# Mutating an antibody Fv against a gp53-like protein

The target is a gp53-like domain-containing protein from Propionibacterium freudenreichii. The antibody's site lies mostly on strands and loops, where aromatic side chains mix with charged and polar ones.

Target sequence, possibly a single domain: MKTFVPGAIASAADVNNNFNELATTIAKQATVIAGDTLAGQAMPASAKPILQAGTVVVSVDPNGFGGFAWPTPFPNGLITVIWTSGDTTTHGGALADGSLMSDKWQGRFQAPGHPGGLVRANYIAIGW

Starting Fv: VH: EVQLVESGGGLVQPGGSLRLSCAASGYTFERYDINWVRQAPGKGLEWVGWIYAYDGYTTYAADFKRRFTFSLDTSKSTAYLQMNSLRAEDTAVYYCAKLYPGPDAKWYYLDVWGQGTLVTVSS VL: DIQMTQSPSSLSASVGDRVTITCSASQDIYKYLNWYQQKPGKAPKVLIYFADKLQSGVPSRFSGSGSGTDFTLTISSLQPEDFATYYCQQNASYPWTFGQGTKVEIK

Structure prediction before any mutation:
């Protein structure tokens, strides 16, 4: 990256090159090396990953499954999601099977001990 | 314009079967859940269940899960309600409705409804 | 199952009146409650979600309040087009259940 001296003439080329360097650096920070997707398809190397995280409260159905729409749908697909329980009486870790339940439109998880009730769940989801 | 149109209602004998259709248009069909809600004549609304149009996952109210089956034809943006072993108390107008799914349960409501189709179960 | 009880079952009111409809849940549902309007021969239409959030395109004379077990739908100045049956519905627990309805008649 070019540095400038106070009082010296700055060329437009040097300024634009600095901005291009910063843009390239920012783009590299978004790079994710993904394994297989839920459908057995990998994310293209040129694609930018999208990360969403938060806490949700949803009703768990009679089969023990809860679901909600992502705040922003993943345009191309979900890579993976990690769920933890937000309830003090629930052990975390196994609230979702992304290969069977979650997709680019909705996140889903299992909470079999809470059929028909409200469950608080934390999530980190990565897709593209 | 988002639209849902039910069809397939009619007169059927007790113990008979009937399949209702819900044709959807004006939105990305696989993104949303389709709910079925019924209303007996002069009575209130009763939730039957829903189907997720992406993968066909279903949730039924307990009273219906043995006799009623949801299915999809995604190529036609259509949901189906198969009703078997019909009883007189199943006489109702049947609605399909699109779920507005939000980031948690506070956003869960039925935002677009069809016009309904009447099912009459009588001897 | 959560039972939803509405009061009154019916009412008559004049244009311009303030109308209040109540809905009681058989157990605590916090604010997981929606209100629907159904005109004769028509499908229901959502008015209020999450107890007090107004759906887009619904007139501001409609409002909702409450939490826990007791909820209220208010029409601040009744209009002729508000002749309808109103239903509350809980989405806190499966199966989702509706109140029995409140019929509003315009004098």
């Amino acid at each position: 990256m070019k540095t400038f001296v106070p009082g010296a003439i700055a060329s437009a080329a040097d300024v634009n090159n600095n901005f291009n360097e910063l843009a390239t650096t920012i783009a590299k920070q978004a790079t994710v090396i993904a394994g297989d997707t839920l459908a057995g398809q990998a994310m293209p190397a040129s694609a930018k990953p999208i990360l969403q995280a938060g806490t949700v409260v949803v009703s768990v159905d009679p089969n023990g499954f809860g679901g909600f729409a992502w705040p922003t749908p993943f345009p191309n697909g979900l890579i993976t999601v990690i769920w933890t329980s937000g309830d003090t009486t629930t052990h975390g870790g196994a609230l979702a099977d992304g290969s069977l339940m979650s997709d680019k439109w909705q996140g889903r998880f299992q909470a079999p001990g809470h059929p028909g009730g409200l469950v608080r769940a934390n999530y980190i989801a990565i897709g593209w | 314009e988002v639209q849902l149109v039910e069809s397939g209602g009619g007169l059927v004998q007790p113990g008979g079967s009937l399949r209702l259709s819900c044709a959807a248009s004006g939105y990305t069909f696989e993104r949303y859940d389709i709910n079925w809600v019924r209303q007996a004549p002069g009575k209130g609304l009763e939730w039957v269940g829903w189907i997720y149009a992406y993968d066909g996952y279903t949730t039924y109210a307990a009273d219906f899960k043995r006799r009623f089956t949801f299915s999809l034809d995604t190529s036609k943006s259509t949901a189906y309600l198969q009703m078997n072993s019909l009883r007189a108390e199943d006489t109702a107008v049947y609605y399909c409705a699109k779920l507005y799914p939000g980031p948690d349960a506070k956003w869960y409501y039925l935002d677009v409804w069809g016009q309904g189709t009447l099912v009459t179960v009588s001897s | 199952d959560i039972q939803m009880t509405q009061s009154p079952s019916s009412l008559s009111a004049s244009v311009g009146d303030r109308v209040t409809i109540t809905c009681s849940a058989s157990q605590d549902i916090y604010k997981y409650l929606n209100w629907y309007q159904q005109k004769p021969g028509k499908a229901p239409k959502v008015l209020i979600y999450f107890a007090d959030k107004l759906q887009s395109g619904v007139p501001s004379r409609f409002s909702g309040s409450g939490s826990g077990t007791d909820f209220t739908l208010t029409i601040s100045s009744l209009q002729p087009e508000d002749f309808a049956t109103y239903y509350c519905q809980q989405n806190a627990s499966y199966p989702w259940t509706f109140g029995q309805g409140t019929k509003v008649e315009i004098k």

Numbering is sequential along each chain. Antibody residues carry VH or VL, and all others are the target's. Every structure and outcome here is predicted by computation, not measured in an experiment. Each trial mutates the best design so far, called the parent.

## VH Y54H + VH T59I + VH Y108I

VH Tyr54 rests on the target's Asp103 and Trp105, VH Thr59 hydrogen-bonds to Asp61, and VH Tyr108 lies against Phe68. What happens with histidine at the first position and isoleucine at the others?

The variant is a far poorer predicted binder, with no reliable placement on the target. Lost aromatic surface and a lost hydroxyl may both contribute.

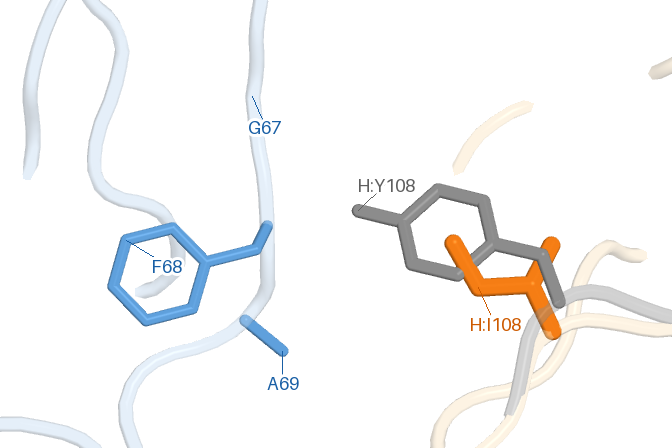
VH Y108I is overlaid on the parent's pose, with the old side chain gray, the new one orange, and target Gly67, Phe68 and Ala69 blue. Throughout, dashed lines are the polar contacts of just the one model drawn; the text goes by what most predictions agree on, which may be fewer bonds.

## VH Y52L + VH D104F + VL S93L

VH Tyr52 hydrogen-bonds to Asp103 and touches Gln106 and Arg108. VL Ser93 bonds to the Gly116 backbone, while VH Asp104 has no lasting contact. How do three hydrophobic replacements fare?

They give a much poorer predicted binder. Neither leucine can make a side-chain hydrogen bond, which probably leaves polar target groups unpartnered.

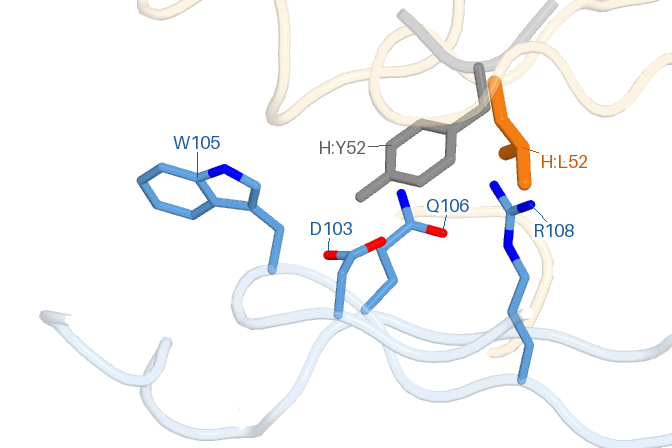
VH Y52L is laid onto the parent's pose near Asp103, Gln106 and Arg108.

## VH T28D + VH Y52R + VH Y54N

VH Thr28 and VH Tyr54 both touch Trp105, and VH Tyr52 bonds to Asp103. What if they become aspartate, asparagine and arginine, respectively?

Predicted binding is far poorer. Arginine could in principle pair with Asp103, but Arg108 may repel it, and Trp105 likely loses packing partners.

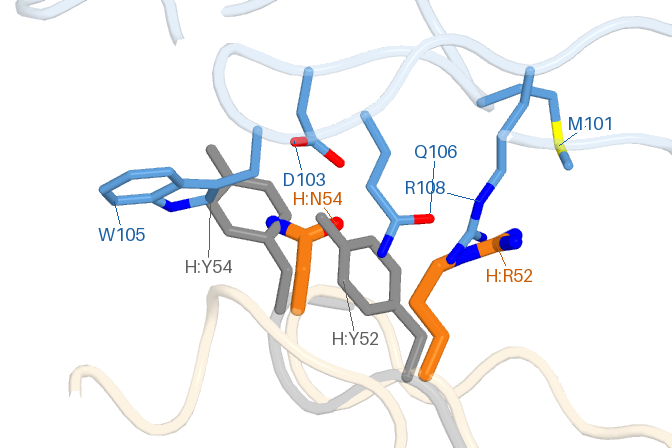
VH Y52R + VH Y54N are superimposed on the parent's pose beside Asp103, Trp105 and Arg108.

## VH Y52F + VH D104N + VL S93G

These mutations remove the hydroxyls linking VH Tyr52 to Asp103 and VL Ser93 to Gly116, and neutralize VH Asp104, which has no regular partner. What follows?

A far poorer predicted binder results. Since the ring remains, the hydrogen bonds may matter, though glycine could also loosen CDR-L3.

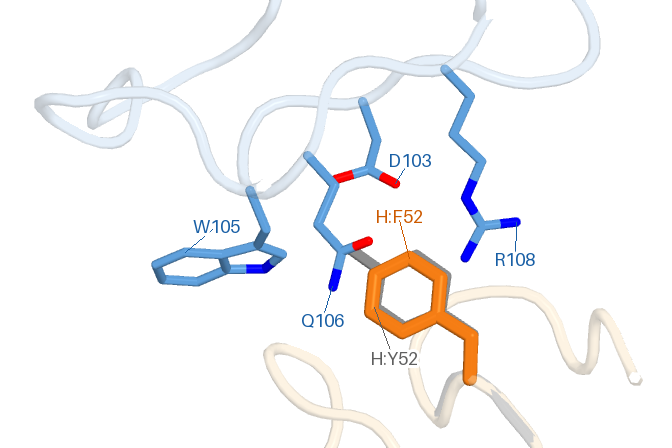
VH Y52F is set in the parent's pose with Asp103, Gln106 and Arg108.

## VH D55N + VH A105Y + VL Y94W

VH Asp55 forms a salt bridge with Arg108, VH Ala105 has no consistent contact, and VL Tyr94 lies along Ser59 to Pro62. What comes of removing that charge and enlarging the other two residues?

This Fv is a much poorer predicted binder. Asparagine cannot keep the salt bridge, and the bulkier side chains may crowd the interface.

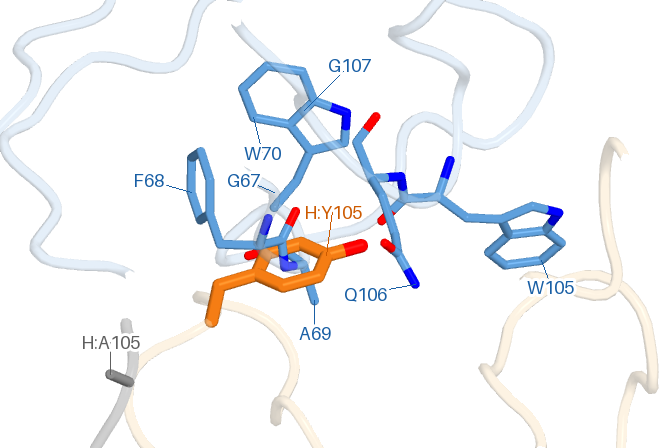
VH A105Y is overlaid on the parent's pose near Phe68, Ala69, Trp70 and Trp105.

## VH G102D + VL Y32D + VL A92L

Aspartates replace VH Gly102, which lacks a steady partner, and VL Tyr32, which touches Leu118. Leucine replaces VL Ala92, whose backbone bonds to Ser59. How does the variant compare?

It is a far poorer predicted binder. A carboxylate probably suits nonpolar Leu118 badly, and the other mutations could distort their loops.

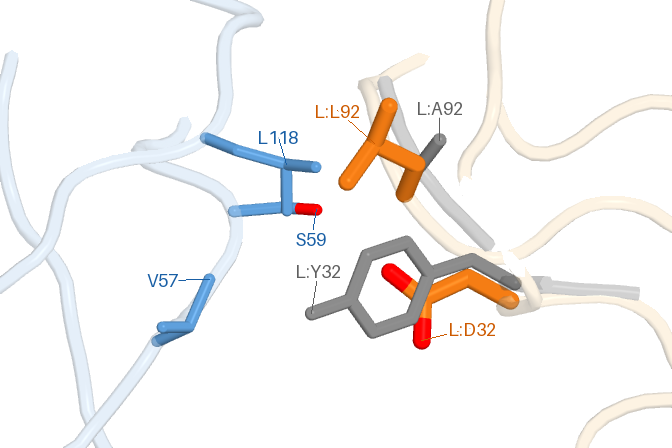
VL A92L + VL Y32D are placed in the parent's pose by Val57, Ser59 and Leu118.

## VH Y108W + VL Y32M + VL S93R

VH Tyr108 meets Phe68, VL Tyr32 meets Leu118, and VL Ser93 bonds to Gly116. What do tryptophan, methionine and arginine do in their places?

They make a better predicted binder, which becomes the parent. VH Trp108 covers both Phe68 and Ala69, VL Met32 lies against Val57, and VL Arg93 only brushes Ser59 and Gly116 to Leu118. Elsewhere, VH Asp33 gains a hydrogen bond to Gln106, while VL Asn91 loses its backbone bond to Ser59. Broader nonpolar packing may explain the gain, but no mutation is tested alone.

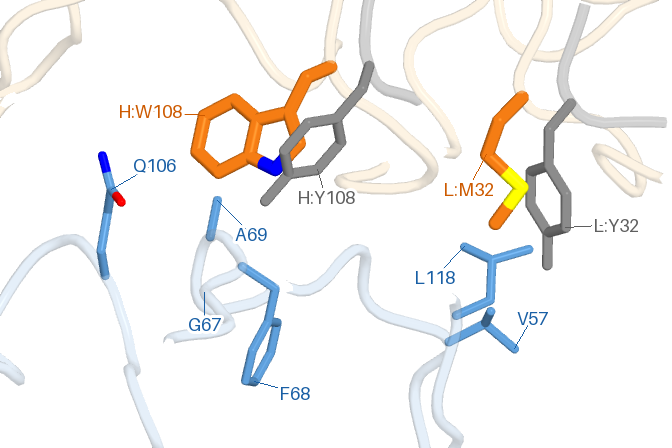
VH Y108W + VL Y32M appear with Val57, Phe68, Ala69 and Leu118.

## VH Y52S + VH Y57R + VH W108I

VH Tyr57 hydrogen-bonds to Asp61 and Asn63 and contacts Phe65, Met101 and Arg108. What happens when its ring goes, along with those of VH Tyr52 at Asp103 and VH Trp108 at Phe68?

The result is a far poorer predicted binder than the new parent. Serine and isoleucine likely leave gaps, and arginine may fit poorly beside Arg108.

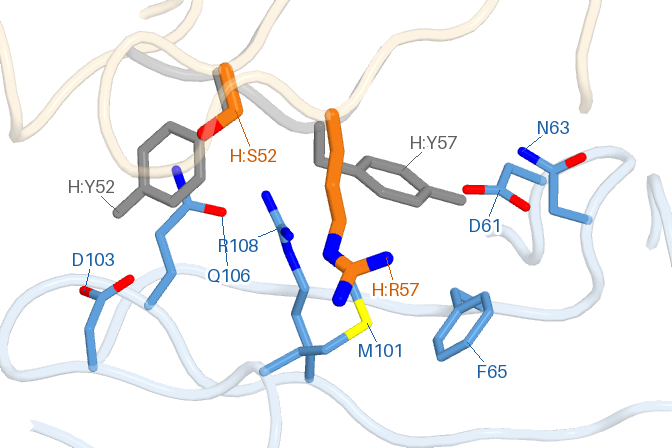
VH Y57R + VH Y52S are laid onto the parent's pose near Asp61, Asp103 and Arg108.

## VH R31E + VL R93T + VL Y94R

VH Arg31 leans on Trp105, VL Arg93 grazes the Gly116 region, and VL Tyr94 covers Ser59 to Pro62. How does changing the charge at all three play out?

Predicted binding becomes much poorer. Glutamate may suit the tryptophan ring less than arginine does, and VL Arg94 probably cannot reproduce tyrosine's packing.

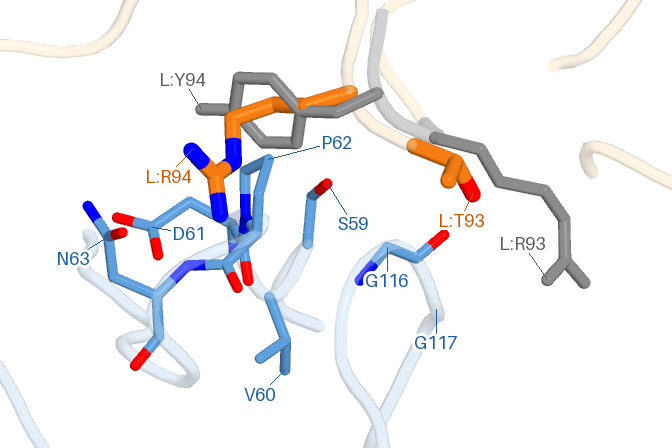
VL Y94R + VL R93T are superimposed on the parent's pose along Ser59 to Asn63 and Gly116.

## VH R31L + VH Y52F + VH Y57R

What if leucine replaces VH Arg31 at Trp105, phenylalanine replaces VH Tyr52 at Asp103, and arginine replaces VH Tyr57 at Asp61 and Asn63?

The combination is a far poorer predicted binder. Both tyrosine hydroxyls disappear, plausibly undoing much of CDR-H2's hydrogen bonding.

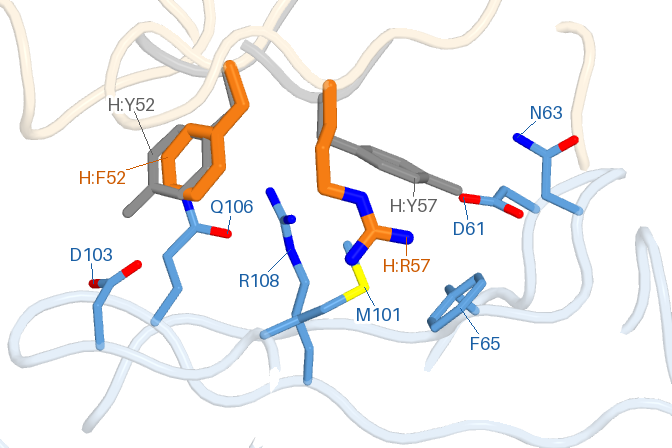
VH Y57R + VH Y52F are set in the parent's pose with Asp61, Asn63 and Asp103.

## VH Y52L + VH Y54N + VH Y57F

VH Tyr52 and VH Tyr54 share Asp103, while VH Tyr57 bonds to Asp61 and Asn63. How does CDR-H2 fare with leucine, asparagine and phenylalanine instead?

The Fv turns into a much poorer predicted binder. Each replacement is either nonpolar or small and polar, whereas this surface seems to reward a ring and a hydroxyl together.

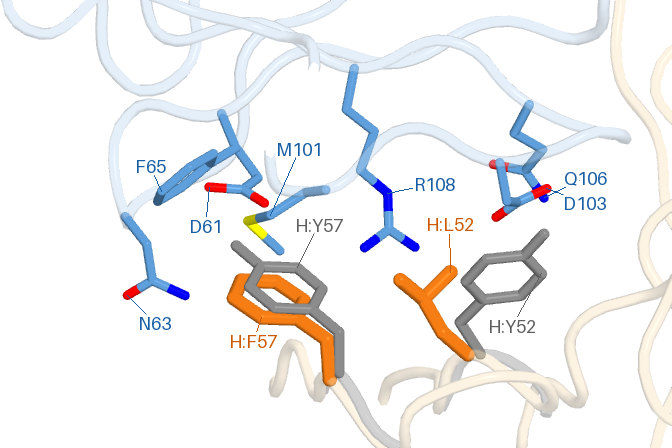
VH Y57F + VH Y52L are overlaid on the parent's pose near Asp61, Asn63 and Asp103.

## VH Y52K + VH W107Y + VL A92E

VH Tyr52 bonds to Asp103, VH Trp107 skims Val57 and Ser59, and VL Ala92 touches Leu118 while its backbone bonds to Ser59. What do lysine, tyrosine and glutamate bring?

They yield a far poorer predicted binder. Any attraction of lysine to Asp103 may be outweighed by the missing ring or by placing glutamate near Leu118.

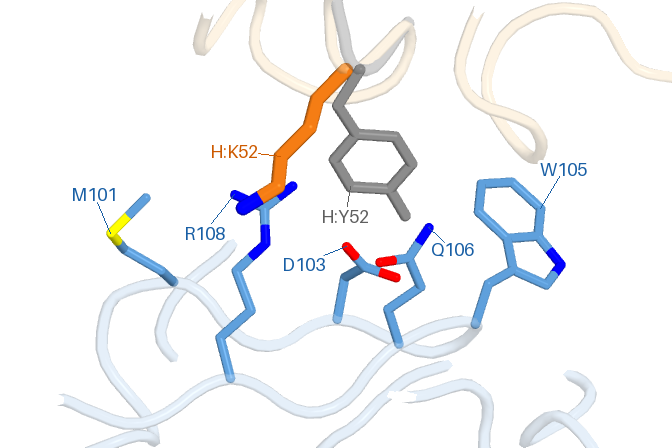
VH Y52K is placed in the parent's pose beside Asp103, Gln106 and Arg108.

## VL I29S + VL R93S + VL Y94M

VL Ile29 makes no sustained contact, VL Arg93 lightly touches the Gly116 region, and VL Tyr94 spans Ser59 to Pro62. What is the effect of two serines and a methionine?

The variant is a much poorer predicted binder. Methionine lacks tyrosine's particular shape, and losing isoleucine might weaken CDR-L1's internal support.

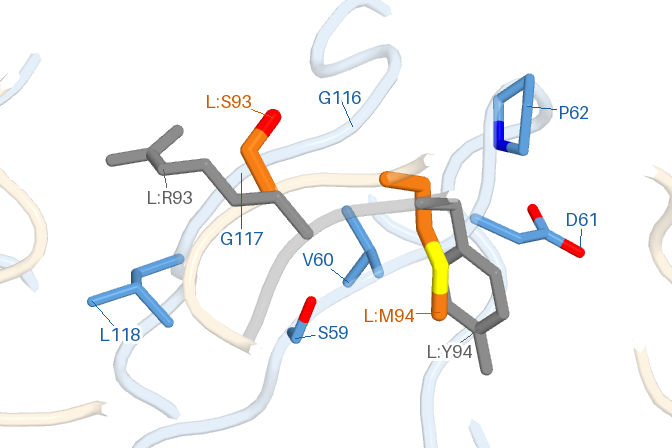
VL Y94M + VL R93S appear with Ser59 to Pro62 and Gly116 to Leu118.

## VH R31H + VH Y57F + VH W108F

Histidine takes over from VH Arg31 at Trp105. Phenylalanines replace VH Tyr57 at Asp61 and Asn63, and VH Trp108 at Phe68 and Ala69. How do these rings compare?

Predicted binding is far poorer. Aromatic character alone seems insufficient, since one phenylalanine gives up a hydroxyl and the other gives up surface.

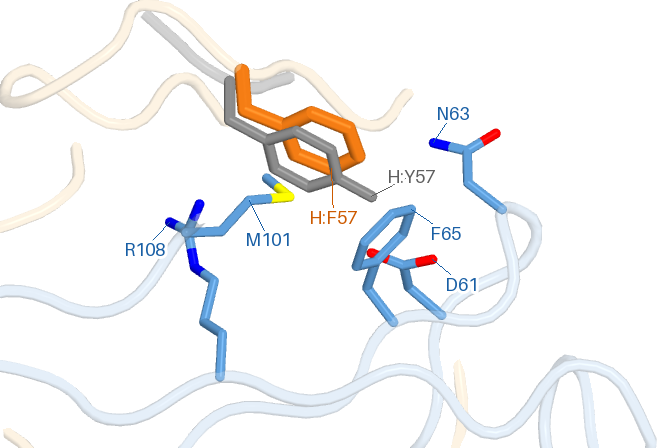
VH Y57F is laid onto the parent's pose near Asp61, Asn63 and Phe65.

## VH Y52T + VH Y54R + VH A105F

VH Tyr52 and VH Tyr54 both contact Asp103, and VH Ala105 just reaches Ala69 to Pro71. What happens with threonine, arginine and phenylalanine?

A far poorer predicted binder emerges. The loss of two rings around Asp103 is a likely cause, and the phenylalanine may lack room.

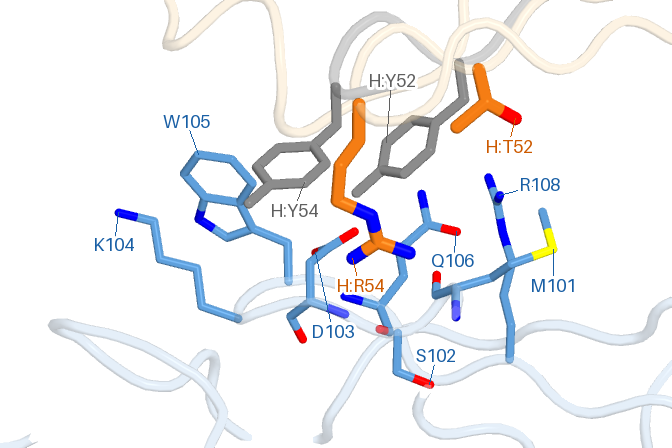
VH Y52T + VH Y54R are superimposed on the parent's pose by Asp103, Trp105 and Arg108.

## VH R31S + VH Y52F + VL Y94D

Serine replaces VH Arg31 at Trp105, phenylalanine replaces VH Tyr52 at Asp103, and aspartate replaces VL Tyr94 along Ser59 to Pro62. Where does that leave the Fv?

It is a much poorer predicted binder. All three contacts probably weaken, and the new aspartate may repel Asp61.

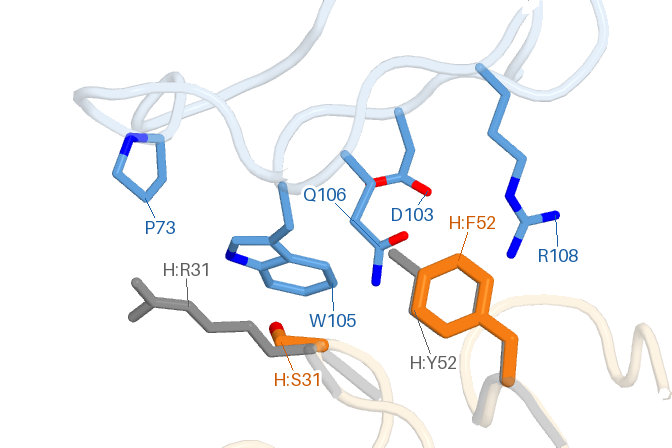
VH Y52F + VH R31S are set in the parent's pose with Pro73, Asp103 and Trp105.

## VH D33Y + VH D104E + VH W107E

VH Asp33 hydrogen-bonds to Gln106, VH Asp104 has no stable partner, and VH Trp107 grazes Val57 and Ser59. What results from a tyrosine and two glutamates?

This is a better predicted binder, and all three mutations are kept. VH Tyr33 both bonds to Gln106 and packs against it, while neither glutamate makes a lasting contact. VH Tyr100 now touches Ala69, and VH Pro101 trades its packing there for a backbone-to-backbone hydrogen bond.

Against that, VH Tyr52 loses its packing with Arg108, VH Tyr57 loses Phe65, and VH Asp55 sits near the like-charged Asp103. The closer fit at Gln106 and Ala69 may outweigh these costs, though the credit cannot go to any single mutation.

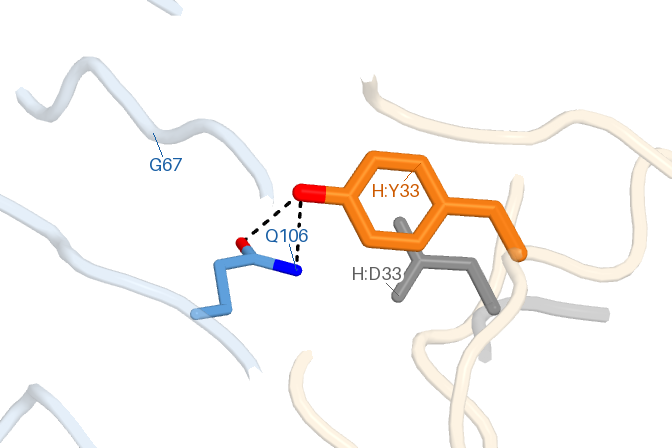
VH D33Y appears with Gly67 and Gln106.

## The resulting design

The best design carries VH D33Y + VH D104E + VH W107E + VH Y108W + VL Y32M + VL S93R. It is a far better predicted binder than the start, with an interface modelled at moderate confidence.

Its sequence: VH: EVQLVESGGGLVQPGGSLRLSCAASGYTFERYYINWVRQAPGKGLEWVGWIYAYDGYTTYAADFKRRFTFSLDTSKSTAYLQMNSLRAEDTAVYYCAKLYPGPEAKEWYLDVWGQGTLVTVSS VL: DIQMTQSPSSLSASVGDRVTITCSASQDIYKMLNWYQQKPGKAPKVLIYFADKLQSGVPSRFSGSGSGTDFTLTISSLQPEDFATYYCQQNARYPWTFGQGTKVEIK

In this model, VL Met32 touches Leu118, VL Arg93 hydrogen-bonds to the Gly116 backbone, and the VL Asn91 backbone again bonds to Ser59.

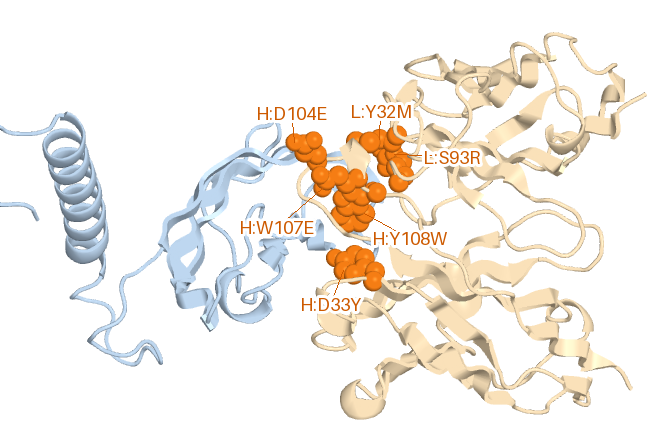
The final complex shows the target in pale blue, the Fv in pale orange, and side chains that differ from the start as orange spheres.

## What this target wants from a binder

The predictions favor tyrosines that both pack and hydrogen-bond: VH Tyr52 at Asp103, VH Tyr57 at Asp61 and Asn63, and VH Tyr33 at Gln106. Around them, VH Asp55 pairs with Arg108, VH Thr59 bonds to Asp61, and VH Arg31 and VH Tyr54 cover Trp105. They also favor a large aromatic at VH 108 against Phe68, a hydrophobic side chain at VL 32 near Leu118, and VL Tyr94 along Ser59 to Pro62. VH 104 and VH 107 tolerate glutamate.

What to avoid is less certain, because mutations come in groups and none of the poorer variants has a dependable pose. Still, the predictions argue against replacing the CDR-H2 tyrosines at VH 52, 54 and 57 or VL Tyr94, even with other aromatics, against shrinking VH 108, and against putting acidic side chains beside Leu118.